# Side-chain substitutions in a nanobody directed at HicA

A protein surface that mixes charged and aromatic residues poses two problems at once. A binder has to cover the nonpolar parts closely, and it has to compensate any charged group that it takes out of water. The site considered here, on the bacterial protein HicA, was such a surface, with lysines, arginines, glutamates and tyrosines spread across helices and strands.

Target sequence: MNSKQRKTLEAIFTSPVNGNLEWARIEALFVAVGCRVIEGHGSSVAFEKDGLRAYFHRPHPQKEALKYRVRLAREHLEKLGVTP

Starting nanobody (VHH) sequence: EVQLLESGGGEVQPGGSLRLSCAASGFTVSRNPMSWYRQAPGKQREWVSTIGPDGWTDYAESVKGRFTISRDNAKNTLYLQMSSLRAEDTAVYYCATFKPRQRQTSDKFDLYWGQGTLVTVKP

The two are predicted to dock like this:
């Protein structure tokens, strides 16, 4: 995991939740920690590792993840055992 | 089969209140993130609120402090309590969840929507 990915991980776990974090950085972190990317219909996407799958609707047209996606991302990382 | 049925829409005066319901079948509301979206005439569908499996809630800035998402696990039902309604809240409201497509040879899935319920805030 490179330093940009480590900063993204730290940002996901920051309190209060940072909704301004860009979705593309969260998606790249999921790939970096070993998740398989599963494309759904439209902007739907899922990230799977170790039999655990989390589902998202990519933000559109915004770049920012918004707080609820950051919360869902944190929950998935915790289940995968990935913390800062 | 997943089914989502929204109800509780209607006409209301500015400043009024409504409670929307979303009766779900084919999956368990409490085990999945559940969302409300809305679509005003001529506009794109926009996110309103989400409740997570652990009970956390989040809201679009435009509705924060006025809308409350909740669920009743015994009834497998999602709610949106709307108060201090404004003309710009006029829209068709949808509940939504993710579920993988049945019997897929690929991992294709979609965000599932109900039929929607119309909320009209009179000028």
């Amino acid at each position: 995991m490179n330093s940009k990915q480590r900063k993204t991980l730290e940002a996901i776990f920051t309190s209060p939740v940072n909704g301004n974090l860009e979705w593309a950085r969260i998606e790249a972190l999921f790939v970096a920690v070993g998740c398989r990317v599963i494309e759904g219909h439209g902007s739907s996407v899922a990230f799977e590792k170790d039999g655990l799958r989390a589902y998202f609707h990519r933000p559109h047209p915004q770049k920012e993840a918004l707080k609820y996606r950051v919360r869902l991302a944190r929950e998935h990382l915790e289940k995968l055992g990935v913390t800062p | 089969e997943v089914q989502l049925l929204e109800s509780g829409g209607g006409e209301v005066q500015p400043g009024g209140s409504l409670r929307l319901s979303c009766a779900a079948s084919g999956f368990t509301v409490s085990r999945n993130p559940m969302s409300w979206y809305r679509q005003a005439p001529g506009k794109q569908r926009e996110w309103v609120s989400t409740i997570g499996p652990d009970g956390w809630t989040d809201y679009a800035e435009s509705v924060k402090g006025r809308f409350t998402i909740s669920r009743d696990n015994a009834k497998n039902t999602l709610y949106l309590q709307m108060s201090s309604l404004r003309a710009e809240d006029t829209a068709v409201y949808y509940c939504a969840t993710f579920k993988p497509r049945q019997r897929q040879t690929s991992d294709k899935f979609d965000l599932y929507w109900g039929q929607g319920t119309l909320v009209t805030v009179k000028p």

Every structure and every effect on binding described here was computed, not measured. Residues are numbered sequentially along each chain, without an antibody numbering scheme. Each design carried one substitution and was compared with the parent sequence, meaning the best design up to that point.

## 1. Pro33Trp

Pro33Trp, in CDR1, was worth a look because it impaired predicted binding. The proline had rested against target Leu72, whereas the tryptophan variant could not be placed reliably on HicA. A large indole may not have fitted where the compact ring sat. The starting design remained the parent sequence.

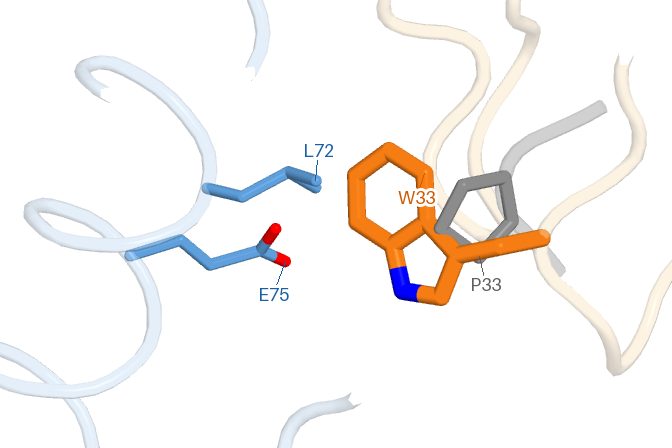
Pro33Trp is shown near target Leu72 and Glu75, with the old side chain in gray, the new one in orange and target residues in blue. Here and below, any dashes link polar atoms that lie close in one sampled model; the text goes by what most predictions agree on, which may be fewer bonds.

## 2. Phe109His

In the Phe109His variant, the binder's modelled hold on the target was weaker. This CDR3 phenylalanine had lain against target Ile38, Gly40, Ser44, Val45, Ala46 and Tyr55, with a main-chain hydrogen bond to target His41. The variant gave no dependable structure of the complex, but a smaller, more polar ring would plausibly cover that largely nonpolar patch less well. Phenylalanine stayed.

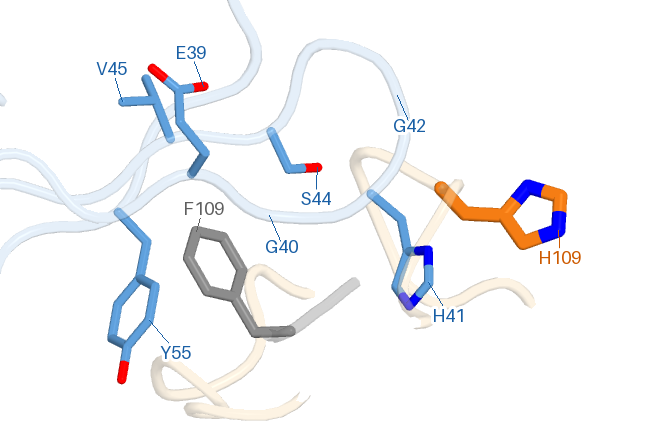
Phe109His is laid onto the parent's pose, with target residues including Gly40, His41, Ser44, Val45 and Tyr55.

## 3. Trp56His

What Trp56His did, basically, was reduce predicted binding. The CDR2 tryptophan had spanned Tyr68, Arg71, Leu72 and Glu75 on a target helix and formed a hydrogen bond to Glu75. Histidine can also donate a hydrogen bond, so its smaller surface was a likely cause, although the variant's position was too uncertain to check. The substitution was dropped.

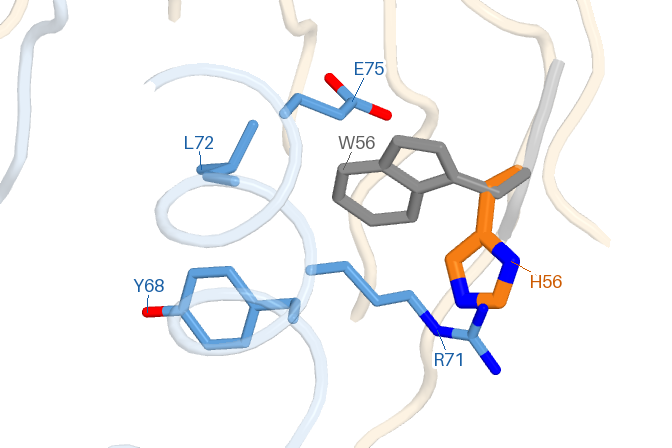
Trp56His is laid onto the parent's pose beside target Tyr68, Arg71, Leu72 and Glu75.

## 4. Asp58Met

When Asp58Met was applied to CDR2, computed binding stayed about flat. The aspartate had touched target Lys67 and Tyr68 and accepted a hydrogen bond from the Tyr68 backbone. Methionine gave up that bond but reached further, adding target Val17 and Arg71. Elsewhere, binder Trp47 lost contact with target Leu66, and binder Asp107 lost its salt bridge to target Arg36. The gains and losses may have cancelled, and the parent sequence was unchanged.

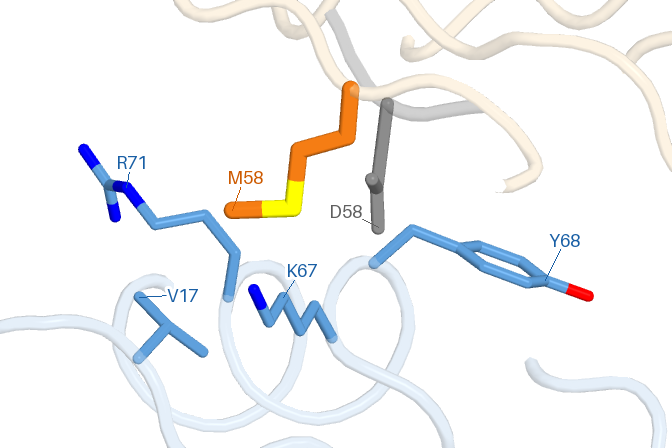
Asp58Met is shown with target Val17, Lys67, Tyr68 and Arg71.

## 5. Asp54Asn

Relative to the parent sequence, Asp54Asn made the predicted interaction stronger. The CDR2 aspartate had held its negative charge close to that of target Glu75. Asparagine, similar in size but neutral, formed a hydrogen bond to that glutamate instead. Relief of the repulsion probably outweighed the loss of binder Asp107's contacts with target Arg36 and Ile38. Asn54 was carried forward.

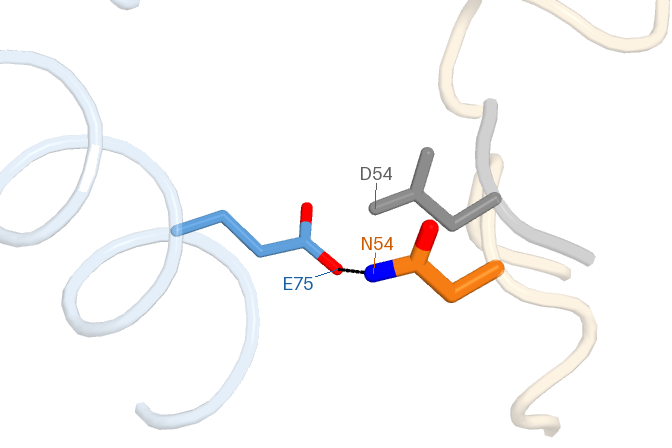
Asp54Asn is shown beside target Glu75.

## 6. Asp58Glu

Next to the parent sequence, the Asp58Glu variant was predicted to bind far better. Glutamate lost the hydrogen bond to the target Tyr68 backbone but still touched Lys67 and Tyr68, and it now lay against target Arg71 and formed a salt bridge with it. One extra methylene apparently brought the charge within reach of a partner.

Other contacts shifted too and may have contributed. Binder Pro53 met target Glu75, binder Arg101 gained a hydrogen bond to target His41, and binder Asp107 regained its salt bridge to target Arg36. Binder Phe109 and Asp110 both let go of His41. Glu58 joined Asn54 in the parent sequence.

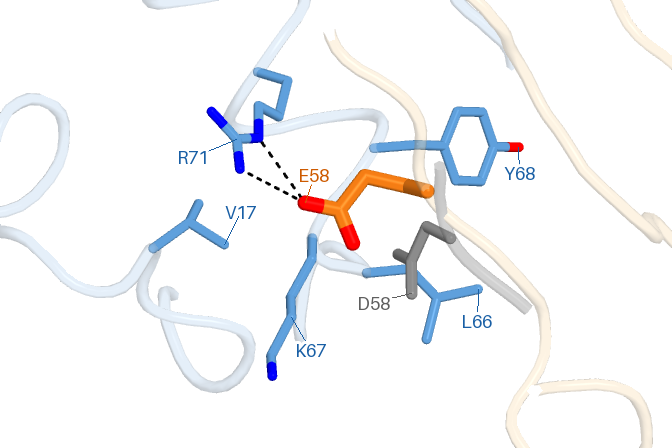
Asp58Glu is shown with target Val17, Leu66, Lys67, Tyr68 and Arg71.

## 7. Arg101Met

Arg101Met, in CDR3, deserved attention because it greatly impaired modelled binding. The arginine had donated a hydrogen bond to target His41, while methionine found no lasting partner. Binder Phe109 and Asp110 returned to His41, and binder Leu111 touched target His57, but binder Phe98 lost target Ser44. Binder Asp107 escaped the like charge of target Glu48 yet lost its salt bridge to target Arg53. These scattered changes suggested that the arginine helped to arrange the whole loop, and it was retained.

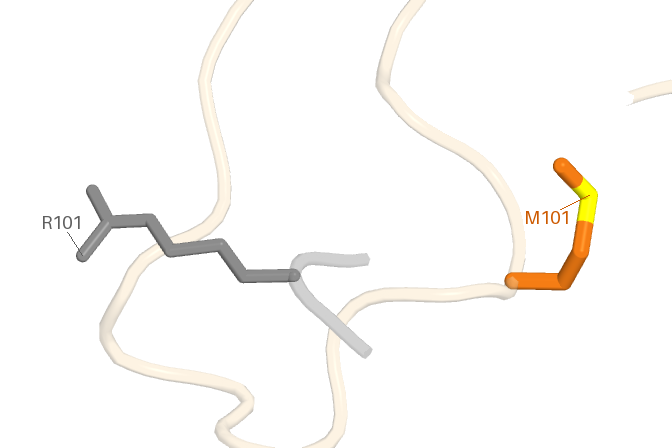
Arg101Met is shown with the parent binder laid onto the new pose and no target residue near enough to draw.

## 8. Lys99Leu

In the Lys99Leu variant, the binder's predicted hold on HicA was stronger. Both the old and the new side chain at this CDR3 position only grazed target Tyr55, so the contacts did not explain the gain. Leu99 was carried forward alongside Asn54 and Glu58.

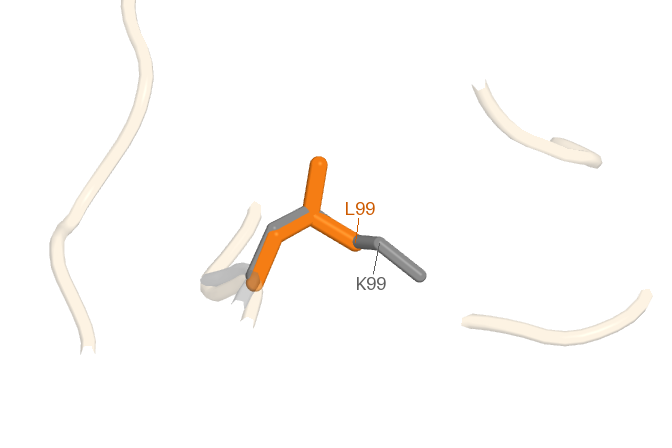
Lys99Leu is shown with no target residue close enough to appear.

## 9. Trp56Ser

In essence, Trp56Ser sharply reduced computed binding. In the current parent, the tryptophan covered target Tyr68, Arg71 and Leu72 and made a hydrogen bond to Glu75. No trustworthy complex emerged with serine, whose short side chain presumably could not replace that broad contact with the helix. Tryptophan was kept.

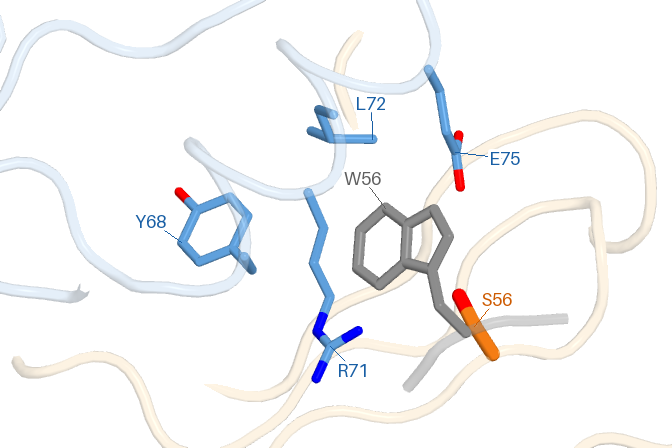
Trp56Ser is shown with target Tyr68, Arg71, Leu72 and Glu75.

## 10. Trp56Tyr

When Trp56Tyr was applied to the binder, predicted binding fell steeply. Tyrosine offers both an aromatic ring and a hydrogen-bond donor, yet the variant had no well-defined placement on the target. Together with histidine and serine, this suggested that the indole's particular size and shape let it cover the helix while reaching target Glu75. The parent sequence stood.

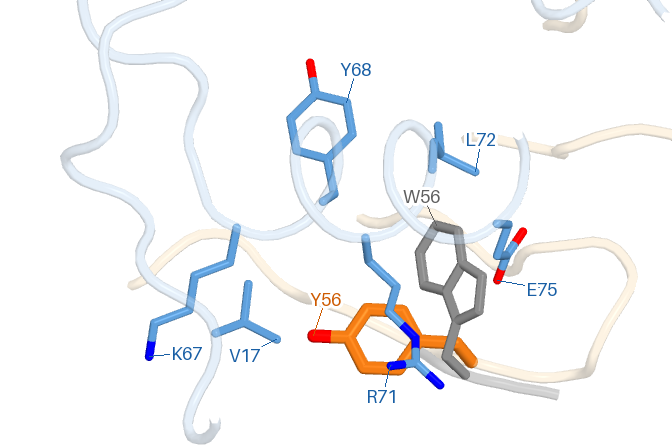
Trp56Tyr is shown among target residues including Tyr68, Arg71, Leu72 and Glu75.

## 11. Asn54Arg

Relative to the parent sequence, Asn54Arg made the modelled interaction neither clearly stronger nor weaker. Asn54 had been making a backbone hydrogen bond to target Glu75. Arginine lay against that residue and formed salt bridges with both it and target Glu78. The cost of desolvating and ordering a long charged side chain may have offset those pairs, so avoiding a negative charge here seemed to matter more than adding a positive one. Asparagine stayed.

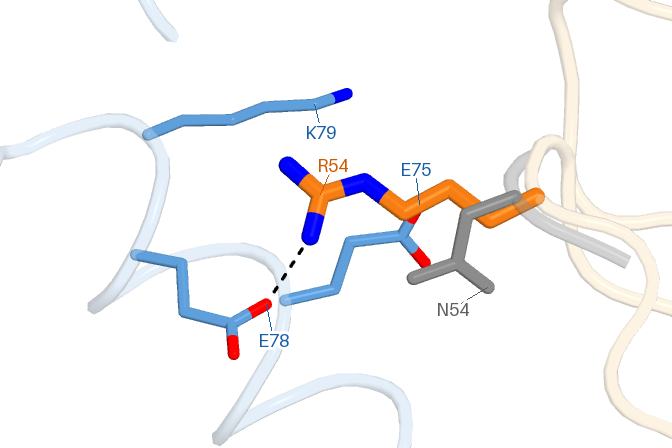
Asn54Arg is shown with target Glu75, Glu78 and Lys79.

## 12. Thr50Val

Next to the parent sequence, the Thr50Val variant was expected to bind worse. Valine touched target Tyr68, as the CDR2 threonine had, but binder Trp56 lost its contact with that tyrosine and binder Trp47 lost target Leu66. Because valine swaps a hydroxyl for a methyl while keeping nearly the same shape, the hydroxyl may have helped to seat the neighboring residues. The substitution was not kept.

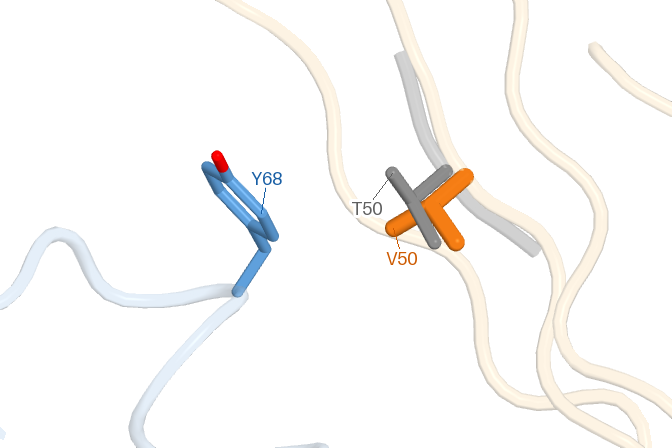
Thr50Val is shown beside target Tyr68.

## 13. Glu58Arg

Glu58Arg was instructive because it severely impaired predicted binding. The glutamate had lain along target Lys67 and Tyr68 and paired with Arg71. The variant could not be positioned with confidence, but a positive charge beside that lysine and arginine would probably turn attraction into repulsion. Glutamate remained.

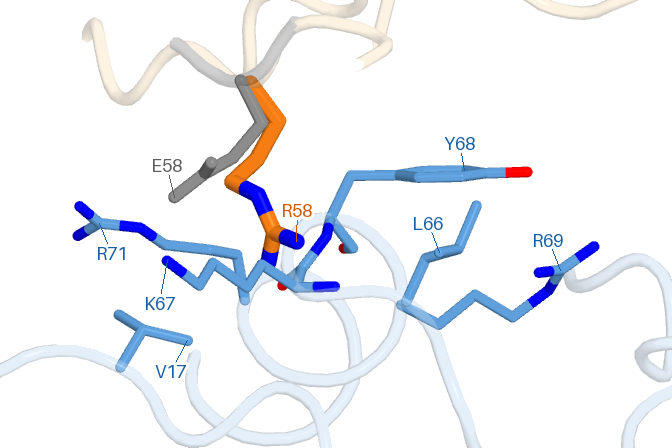
Glu58Arg is laid onto the parent's pose, with target residues including Lys67, Tyr68, Arg69 and Arg71.

## 14. Phe109Asn

In the Phe109Asn variant, the binder's computed hold was much weaker. The phenyl ring had covered target Ile38, Glu39, Gly40, Ser44, Val45, Ala46 and Tyr55, and with asparagine the binding arrangement was unresolved. As with histidine, the likely lesson was that this patch on the strands called for a broad hydrophobic side chain. Phenylalanine was retained.

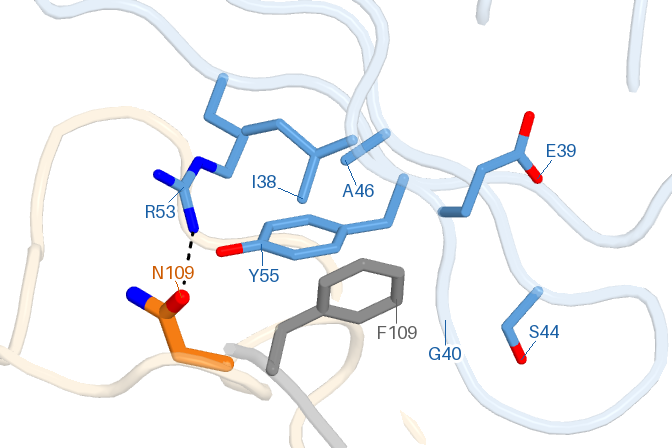
Phe109Asn is shown among target residues including Ile38, Gly40, Ser44, Ala46 and Tyr55.

## 15. Thr50Asn

What Thr50Asn did was cut predicted binding by a wide margin. Threonine had sat against target Tyr68, while the asparagine variant yielded no reliable model of the interface. Valine had preserved the shape and asparagine the polarity, so the position appeared to favor threonine's combination of a compact branched side chain and a hydroxyl. The parent sequence was unchanged.

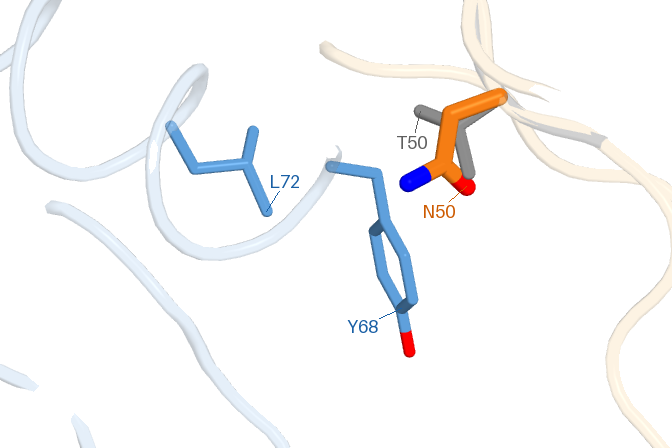
Thr50Asn is laid onto the parent's pose near target Tyr68 and Leu72.

## 16. Glu58Ile

With Glu58Ile applied, modelled binding went far down. Isoleucine still touched target Lys67 and Tyr68 but lost both the packing and the salt bridge with Arg71. Binder Thr50 and Trp56 also came away from Tyr68, and binder Trp47 from target Leu66, although Trp56 gained packing against target Glu75. The branched side chain may have disturbed its neighbors in addition to removing the charge pair. It was not carried forward.

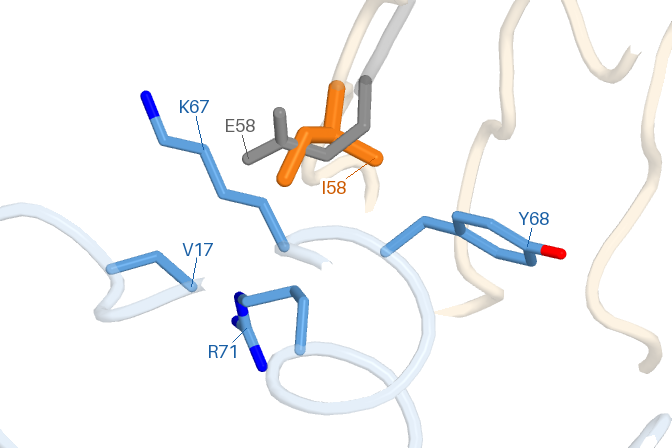
Glu58Ile is shown with target Val17, Lys67, Tyr68 and Arg71.

## 17. Pro33Gln

Relative to the parent sequence, Pro33Gln made the predicted interaction weaker. Glutamine touched target Leu72 just as proline had, so the contacts gave no clear reason. Since tryptophan had also fared worse, proline's compactness or its restraint of the CDR1 backbone may have mattered. Proline stayed.

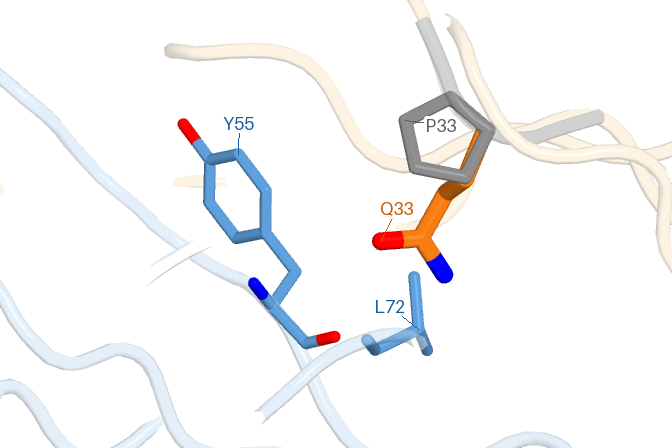
Pro33Gln is shown near target Tyr55 and Leu72.

## 18. Glu58Phe

Next to the parent sequence, the Glu58Phe variant was predicted to bind far worse. Phenylalanine kept contact with target Lys67, Tyr68 and Arg71 and added Val17, but it could not form the salt bridge. Packing against target Glu75 was gained by binder Trp56 and lost by binder Pro53. Extra nonpolar contact apparently could not replace a well-placed carboxylate, in keeping with methionine having only matched aspartate. Glutamate was kept.

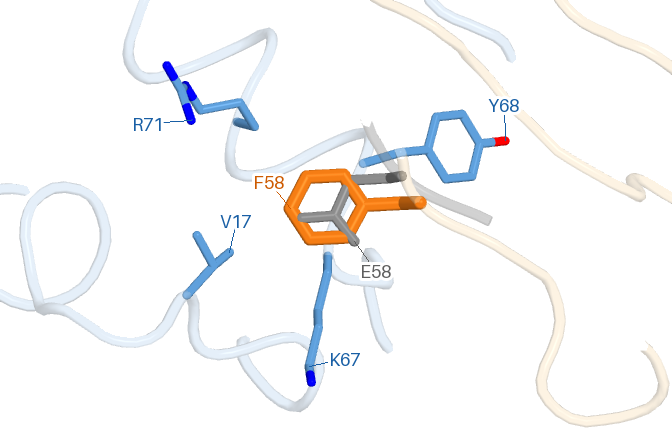
Glu58Phe is shown with target Val17, Lys67, Tyr68 and Arg71.

## The resulting design and what HicA favored

The best design combined Asp54Asn, Asp58Glu and Lys99Leu. It was predicted to bind far better than the starting nanobody, and its interface was modelled with confidence.

Final sequence: EVQLLESGGGEVQPGGSLRLSCAASGFTVSRNPMSWYRQAPGKQREWVSTIGPNGWTEYAESVKGRFTISRDNAKNTLYLQMSSLRAEDTAVYYCATFLPRQRQTSDKFDLYWGQGTLVTVKP

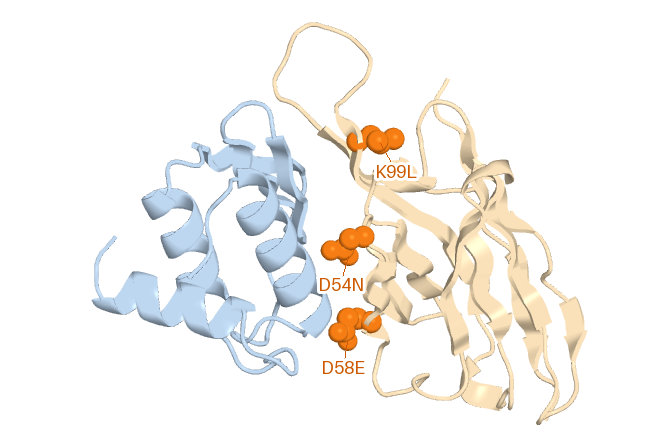
The whole final complex is shown with HicA in pale blue, the binder in pale orange and the side chains that differ from the start as orange spheres.

Against the target helix, the predictions favored glutamate at binder position 58, long enough to pair with target Arg71, over a shorter acid, a hydrophobic residue or a positive charge. They favored tryptophan at position 56, spanning target Tyr68, Arg71 and Leu72 and bonding to Glu75, over every smaller replacement tried. Position 54, beside target Glu75, did better without a negative charge, with asparagine and arginine about equal. Binder Thr50 and Pro33 were best left as compact partners for target Tyr68 and Leu72, respectively.

Against the target strands, the predictions favored a hydrophobic ring at binder position 109 over smaller polar side chains. They also preferred leucine to lysine at position 99 and arginine to methionine at position 101, although neither was among the final model's main contacts. Binder Trp47 and Phe98 supplied further aromatic packing, and Asp107 paired with target Arg36 and Arg53, but these positions were never varied. Overall, the computed results favored keeping the broad aromatic contacts, giving an acidic side chain the reach to meet its partner, and avoiding like charges at binder positions 54 and 58.